Client: An exposed phenylalanine sits in the site I want to bind, on a putative PIN family toxin from a Xanthomonadales toxin-antitoxin system.

The target is: MTAHPPATGSARGAGPAPRIVLDSNVCLDLFVFADPRCAQVLRALQGGDIEAVTVAECRDEWVRVLGYPRLALPPPARAAALADFDALVRLLPSSAPTADAPKLPRCKDQDDQKFLQLALDSGARWLLSRDAELLTLAGRTCRAGLFEILSPDHWRL

My starting minibinder, 70 residues long, is: DPLFAKGVFIVKDALDELAELRRELIEEGSPAAKEAVKEIRKTERPLSALRDVFATLLRKDIKWEKANDQ

The two are predicted to dock like this:
């Protein structure tokens, strides 16, 4: 008999998986385009080595982006991309404001400020983006000890 | 008209088909199959670059639509 009894829990490192925030363009790279330059990120998500997180406001943007006419996704492909996102990206409740919250730099593209706020509130280690307006803030968030901002092409665990 | 998205998906489909063929040729393993694998790998690089160009242009269109989304 070669049956394995079920084992309780899989082994992880000593602490929880570090968190990562993905802007909507990186989500397109991962879940729609299957960009091979993002394969490291995708493998780390699928392997549980990192935890991708979102909040309702950011997920709502993802849903809208999947429906944009210029993307031209047929409804089944749209549903599949959303399902893949939901399988790998954890939806968090909205954060309560705190009096001692660290100050975030302001993104010139106001629509992207919610991703900076999510990275702060969730304790994420990384915010991945291809947007120059977010990427230009990388020095400031790093000096403030908050999180790294980088392109998925440069991301390493 | 969603021409940049069309470009992304045309090239993505071609890359997916080439990758599957490459895996089958590797399994066959004959000298001719090995030569075909080398040529497929050479072709995959510039196709990936073309896909990236279309994806970049599409992301600009998506950013424009997001900015106009009331």
């Amino acid at each position: 008999m070669t049956a394995h009894p079920p084992a309780t829990g899989s082994a992880r490192g000593a602490g929880p998986a570090p968190r990562i925030v993905l802007d909507s363009n990186v989500c397109l790279d991962l879940f729609v385009f299957a960009d091979p330059r993002c394969a490291q990120v995708l493998r780390a998500l699928q392997g549980g080595d990192i935890e991708a997180v979102t909040v309702a406001e950011c997920r709502d943007e993802w849903v809208r982006v999947l429906g944009y006419p210029r993307l031209a996704l047929p409804p089944p492909a749209r549903a599949a991309a959303l399902a893949d996102f939901d399988a790998l990206v954890r939806l968090l409740p909205s954060s309560a404001p705190t009096a001692d919250a660290p100050k975030l730099p302001r993104c010139k593209d106001q629509d992207d400020q919610k991703f900076l706020q999510l990275a702060l509130d969730s304790g994420a280690r990384w915010l991945l983006s291809r947007d120059a307006e977010l990427l230009t803030l990388a020095g400031r968030t790093c000096r403030a000890g908050l999180f790294e901002i980088l392109s998925p092409d440069h991301w390493r665990l | 008209d969603p021409l940049f998205a069309k470009g992304v998906f045309i090239v993505k489909d071609a890359l997916d088909e080439l990758a599957e063929l490459r895996r089958e040729l590797i399994e066959e393993g004959s000298p001719a199959a090995k030569e075909a694998v080398k040529e497929i790998r050479k072709t995959e690089r510039p196709l990936s670059a073309l896909r990236d160009v279309f994806a970049t242009l599409l992301r600009k269109d998506i950013k424009w639509e997001k900015a106009n989304d009331q």

How do they meet?

Consultant: That residue is the target's Phe33, and binder Val8, Phe9, Lys12, Ala55 and Leu58 gather around it from two helices. Farther along, the binder's second helix lies against target Tyr68 amid charged side chains. Every structure and outcome here is computed by prediction, and none is measured. Each swap is in the binder, and each variant is compared with the best design so far, the parent sequence.

Client: With Ala5Lys and Glu65Lys, does the binder become less sticky toward the target?

Consultant: Yes, it is predicted to be less sticky. In the parent sequence, Ala5 of the first helix rests on target Leu71, and Glu65 of the second forms a salt bridge with target Arg70. The variant has no reliable placement. Lysine might suit neither the greasy leucine nor the positive arginine, but the two effects can't be separated.

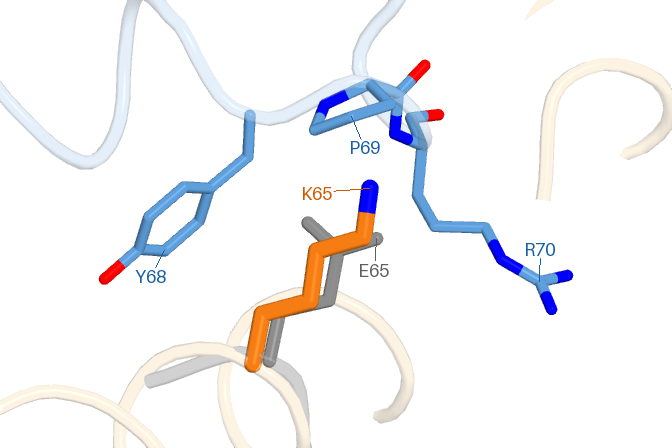
Glu65Lys is laid onto the earlier pose near target Tyr68 and Arg70, with the old side chain gray, the new one orange and target residues blue. In every panel, a dashed line is a polar contact in that particular model; the text follows the consensus of the predictions, so the two can differ.

Client: Is the effect of Pro2Trp with Arg59Leu on affinity positive, negative, or null?

Consultant: Negative, by prediction. Binder Pro2, in the opening loop, touches target Arg70 and Ala72. Binder Arg59, in the second helix, pairs with target Asp29 beside Asn25 and Arg130. Leucine cannot keep that salt bridge, but the new arrangement is uncertain and either swap could be responsible.

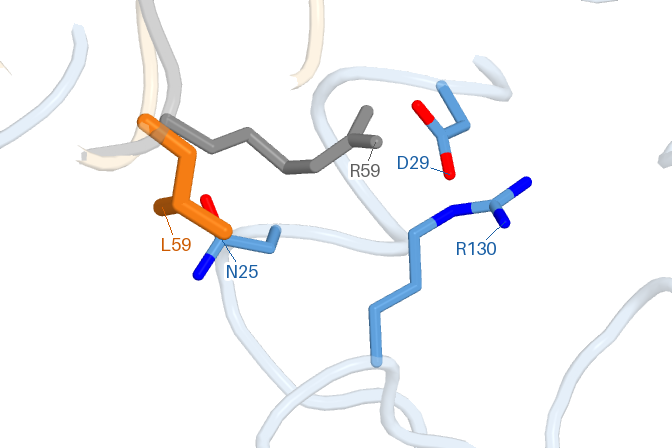
Arg59Leu is overlaid on the earlier pose beside target Asn25, Asp29 and Arg130.

Client: Is binding diminished in the Leu58Met variant?

Consultant: Yes, modelled binding is diminished. Binder Leu58 sits against target Phe33 and Leu71. Methionine is also hydrophobic, but longer and more flexible, so leucine's branched shape may matter. There is no dependable structure to confirm that.

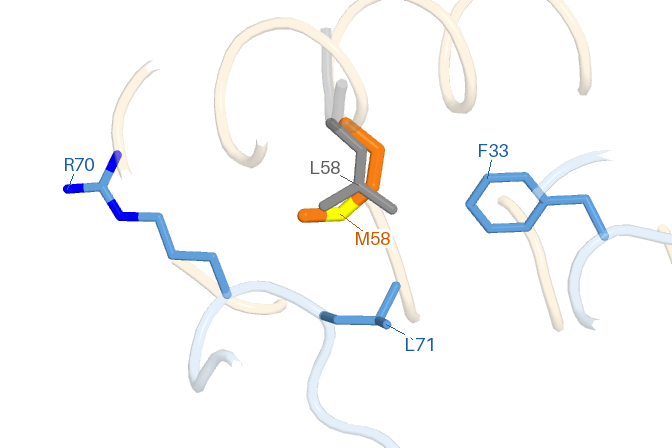
Leu58Met is shown with target Phe33, Arg70 and Leu71.

Client: Does Glu65Asp make the binder less sticky?

Consultant: Yes, that is the prediction. Binder Glu65 lies along target Tyr68 and Arg70, pairing with the arginine. Aspartate keeps the charge but is a carbon shorter. Its position is unresolved, though the result suggests that reach matters here.

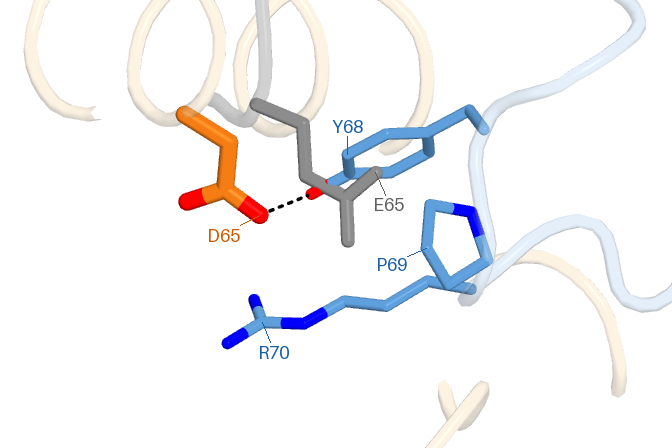
Glu65Asp appears beside target Tyr68, Pro69 and Arg70.

Client: What is the effect of Arg51Leu on affinity?

Consultant: Roughly null, as computed. Arg51, on the binder's second helix, only grazes target Phe33, Ala34 and Pro36, and leucine finds no lasting partner. The salt bridge from binder Glu65 to target Arg70 also disappears without evident cost, so that pairing alone may not explain glutamate's value. The parent sequence stays.

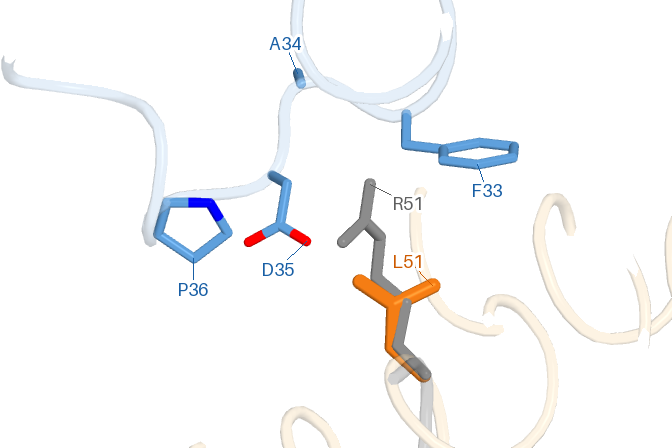
Arg51Leu is drawn near target Phe33, Ala34 and Pro36.

Client: Is binding diminished with Ala5Trp and Ala55Ile?

Consultant: Yes, it is expected to be. The binder's Ala5 touches target Leu71, and its Ala55 touches target Phe33. Larger side chains may crowd these close contacts, but the variant cannot be placed with confidence and neither swap is isolated.

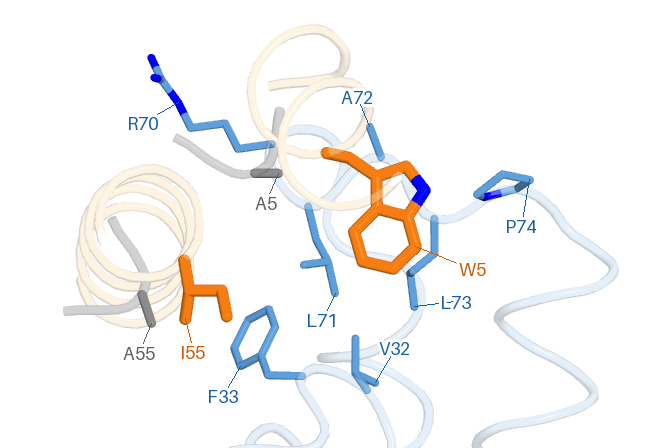
Ala5Trp and Ala55Ile are shown among target Val32, Phe33, Leu71 and Leu73.

Client: With Arg51Phe and Arg59Tyr, is the binder less sticky?

Consultant: No, about equally sticky in the prediction. Binder Phe51 meets target Phe33. Binder Tyr59 trades the salt bridge to target Asp29 for a hydrogen bond, keeps target Asn25 and Arg130, and adds Leu28 and Phe33. Elsewhere, binder Lys63 gains a pairing with target Asp112, while binder Phe9 leaves target Leu73 and binder Asp69 loses its bridge to target Arg64. Gains and losses may cancel, and the variant is set aside.

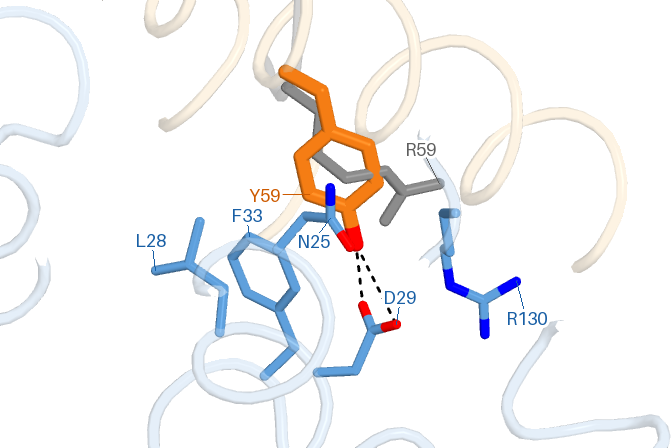
Arg59Tyr is seen with target Asn25, Leu28, Asp29, Phe33 and Arg130.

Client: Is the effect of Lys12Arg with Arg59Tyr positive, negative, or null?

Consultant: Positive for predicted affinity. Binder Arg12 keeps the lysine's contact with target Phe33 and adds a hydrogen bond to the backbone of target Val32. Binder Tyr59 again bonds to target Asp29 and spreads across its neighbours, removing a positive charge from beside target Arg130. Since tyrosine gives no net gain alongside Arg51Phe, Arg12 may be contributing, but neither swap appears alone. Both enter the parent sequence.

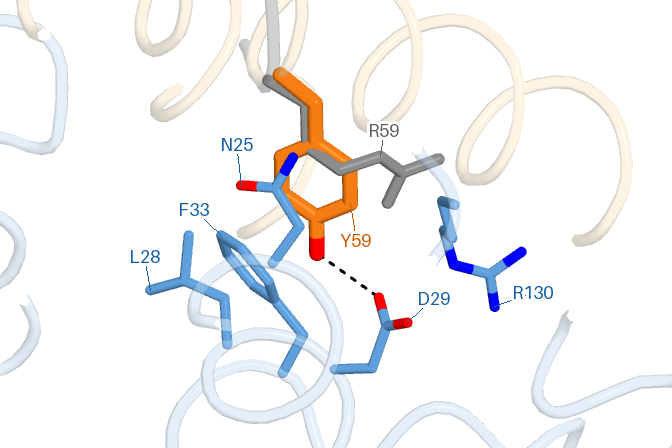
Arg59Tyr is drawn among target Asn25, Leu28, Asp29, Phe33 and Arg130.

Client: On that background, does Leu58Met diminish binding?

Consultant: Yes, computed binding falls again. Binder Leu58 here rests on target Phe33, and the methionine variant has no trustworthy placement. The same result on two backgrounds strengthens the inference that shape counts as well as greasiness.

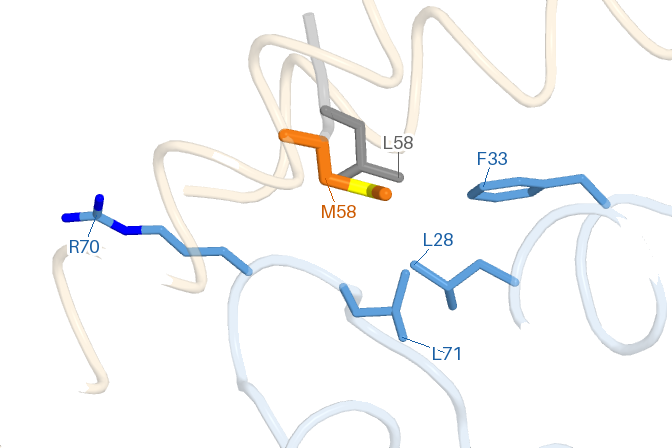
Leu58Met appears with target Leu28, Phe33, Arg70 and Leu71.

Client: Do Ile62Val and Lys63Ala leave the binder less sticky?

Consultant: Yes, far less sticky, as modelled. Binder Ile62 nestles against target Val65 and Tyr68, while binder Lys63 pairs with target Asp131. Valine trims the hydrophobic side chain and alanine removes the charge. Either could hurt, and the resulting contacts are uncertain.

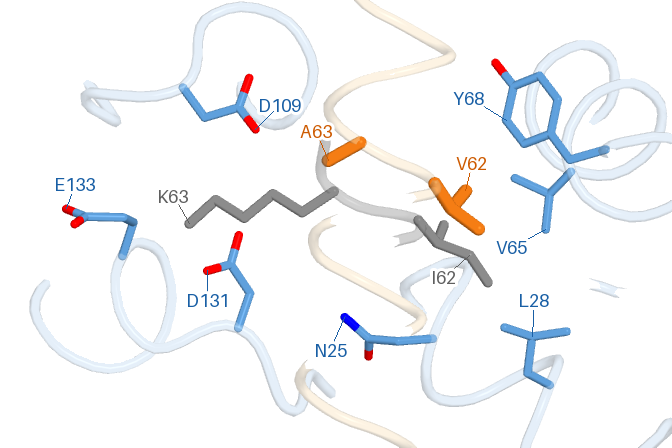
Ile62Val and Lys63Ala are shown near target Val65, Tyr68, Asp109 and Asp131.

Client: Which way does Pro2Gly move affinity, if at all?

Consultant: Upward, in the prediction. Glycine only brushes target Arg70 and Ala72, where proline sits firmly. However, binder Asp1 now meets target Pro69, binder Leu58 regains target Leu71, and binder Tyr59 bonds to the backbone of target Asp29. A more flexible opening loop may let the rest settle. Gly2 joins the parent sequence.

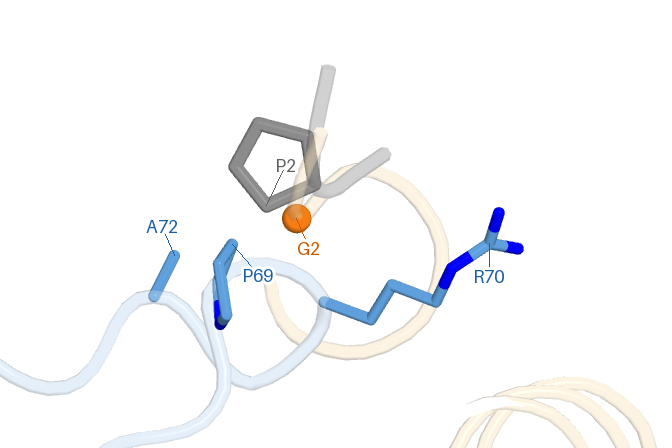
Pro2Gly is drawn beside target Pro69, Arg70 and Ala72.

Client: Is binding diminished with Ala5Phe and Lys63His?

Consultant: Yes, predicted binding is greatly diminished. Phenylalanine adds bulk where binder Ala5 meets target Leu71. Histidine, shorter and mostly neutral, replaces a lysine that pairs with target Asp109 and Asp131. Crowding and lost attraction are both plausible, but no clear arrangement emerges to distinguish them.

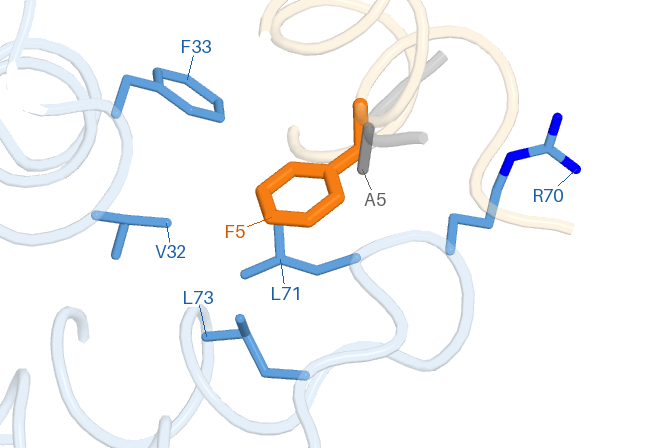
Ala5Phe is seen near target Val32, Phe33, Leu71 and Leu73.

Client: Does Phe9Trp make the binder less sticky?

Consultant: Yes, less sticky by prediction. Phe9, on the binder's first helix, fits against target Val32, Phe33 and Leu73. Tryptophan loses Leu73, and binder Tyr59 loses its backbone bond to target Asp29, although binder Lys63 gains a bridge to target Glu133. The larger ring seems a poorer fit for this hydrophobic patch.

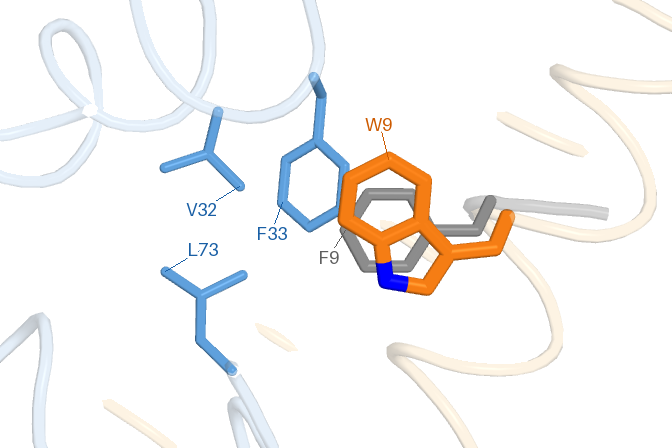
Phe9Trp is shown against target Val32, Phe33 and Leu73.

Client: And is the effect of Phe9Tyr positive, negative, or null?

Consultant: Strongly negative, as computed. Tyrosine gains a hydrogen bond to the backbone of target Leu71 but also loses Leu73. Binder Tyr59 gives up its packing and backbone bond with target Asp29, and binder Asp52 its packing with target Arg37. Accommodating even a hydroxyl may shift the interface at a cost the new bond cannot repay.

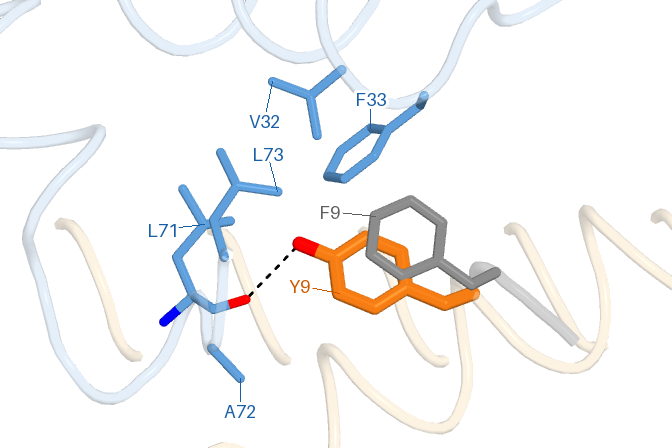
Phe9Tyr appears among target Val32, Phe33, Leu71 and Leu73.

Client: Is binding diminished in the Val8Arg variant?

Consultant: No, it is predicted to be greatly enhanced. Binder Val8 simply touches target Phe33. Arginine keeps that contact and reaches target Asp29 and Asp35 with salt bridges, apparently outweighing repulsion from nearby target Arg37. Binder Tyr59 gains hydrogen bonds to target Arg37 and Arg130, while losing its Asp29 backbone bond and its contact with target Leu28, which binder Ile62 picks up. Arg8 goes into the parent sequence.

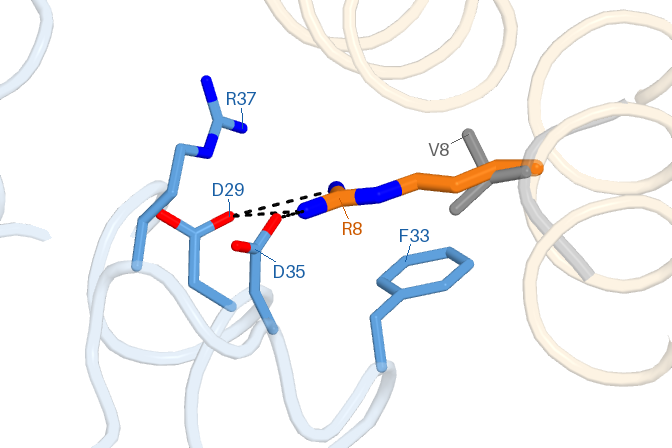
Val8Arg is drawn with target Asp29, Phe33, Asp35 and Arg37.

Client: With Ile62Met, does the binder become less sticky?

Consultant: Yes, much less, according to the prediction. Isoleucine contacts target Leu28, Val65 and Tyr68, and methionine exchanges Val65 for Leu71. Binder Tyr59 also loses its packing with target Asp29 and its bond to Arg37. Isoleucine's particular size and branching probably help seat this helix.

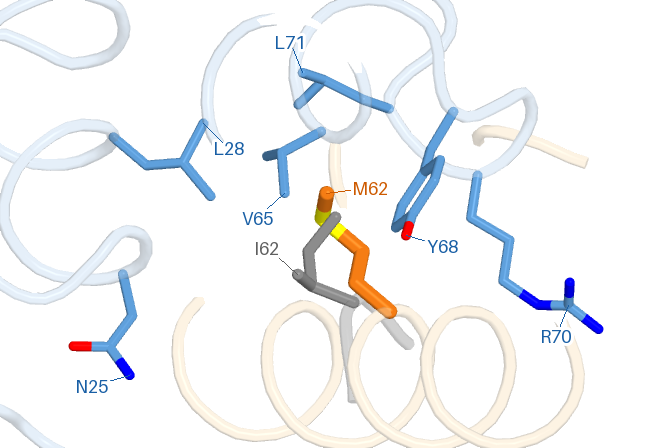
Ile62Met is shown amid target Leu28, Val65, Tyr68 and Leu71.

Client: What effect does Glu65Arg have on affinity?

Consultant: A large negative one, as modelled. Arginine still lies along target Tyr68 and Arg70, but loses glutamate's hydrogen bond to the Arg70 backbone and brings like charges together. Binder Tyr59 and Ile62 shed contacts too, and new salt bridges from binder Asp1 and Lys63 evidently don't compensate. Taken with the aspartate result, this suggests that both charge and length matter.

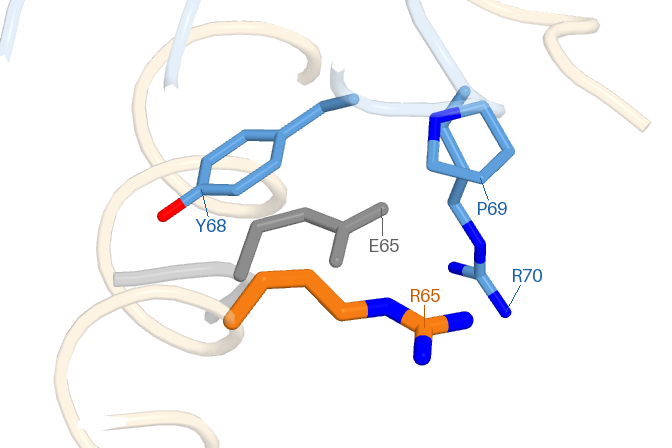
Glu65Arg is seen beside target Tyr68, Pro69 and Arg70.

Client: Is binding diminished with Arg8His and Lys66Arg?

Consultant: Yes, expected binding drops sharply. Binder His8 keeps target Phe33 but loses the bridges to Asp29 and Asp35. Binder Arg66 retains lysine's pairings with target Glu61 and Asp112 and adds Asp109 and Asp111, though it approaches the target's positive Lys114. The Val8Arg result makes the loss of Arg8 a likely cause, but Lys66Arg's own effect is unknown.

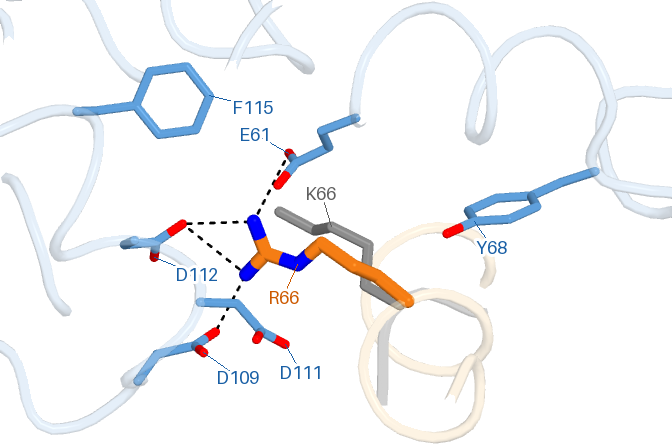
Lys66Arg appears with target Glu61, Tyr68, Asp109, Asp111 and Asp112.

Client: Which design comes out best overall?

Consultant: The one carrying Pro2Gly, Val8Arg, Lys12Arg and Arg59Tyr. It is predicted to bind far better than the start, with a confidently modelled interface.

Its sequence is: DGLFAKGRFIVRDALDELAELRRELIEEGSPAAKEAVKEIRKTERPLSALRDVFATLLYKDIKWEKANDQ

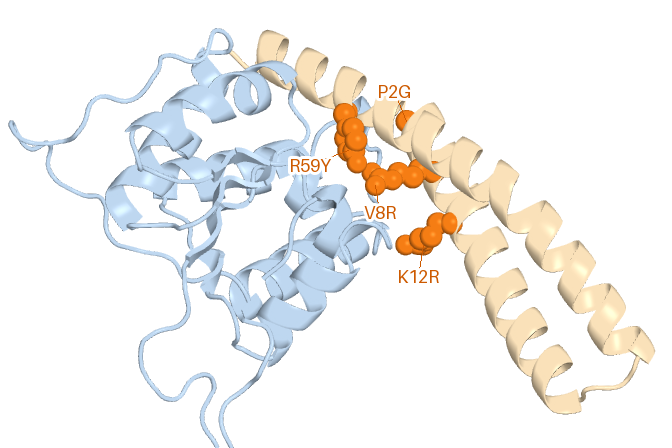
The whole final complex shows the target in pale blue and the binder in pale orange, with side chains that differ from the start as orange spheres.

Client: So what does this target want from a binder?

Consultant: The predictions favor a closely fitted hydrophobic centre: binder Phe9 against target Val32, Phe33 and Leu73, binder Leu58 against target Phe33 and Leu71, and binder Ile62 against target Leu28, Val65 and Tyr68.

Around that, they favor long side chains with polar ends. The clearest case is binder Arg8, which covers target Phe33 while reaching Asp29 and Asp35. Binder Arg12 and Tyr59 are favored as a pair, bonding to the target's Val32 backbone and Asp29. Binder Glu65 suits target Arg70, binder Lys63 and Lys66 face the target's acidic residues, and glycine suits binder position 2.

They argue against larger rings at binder position 9, methionine at 58 or 62, and a shorter or positive side chain at 65. Enlarging binder Ala5 or replacing Lys63 also looks risky, though that evidence comes only from paired swaps. An added hydrogen bond or salt bridge seems to be worth little here if it unsettles the surrounding fit.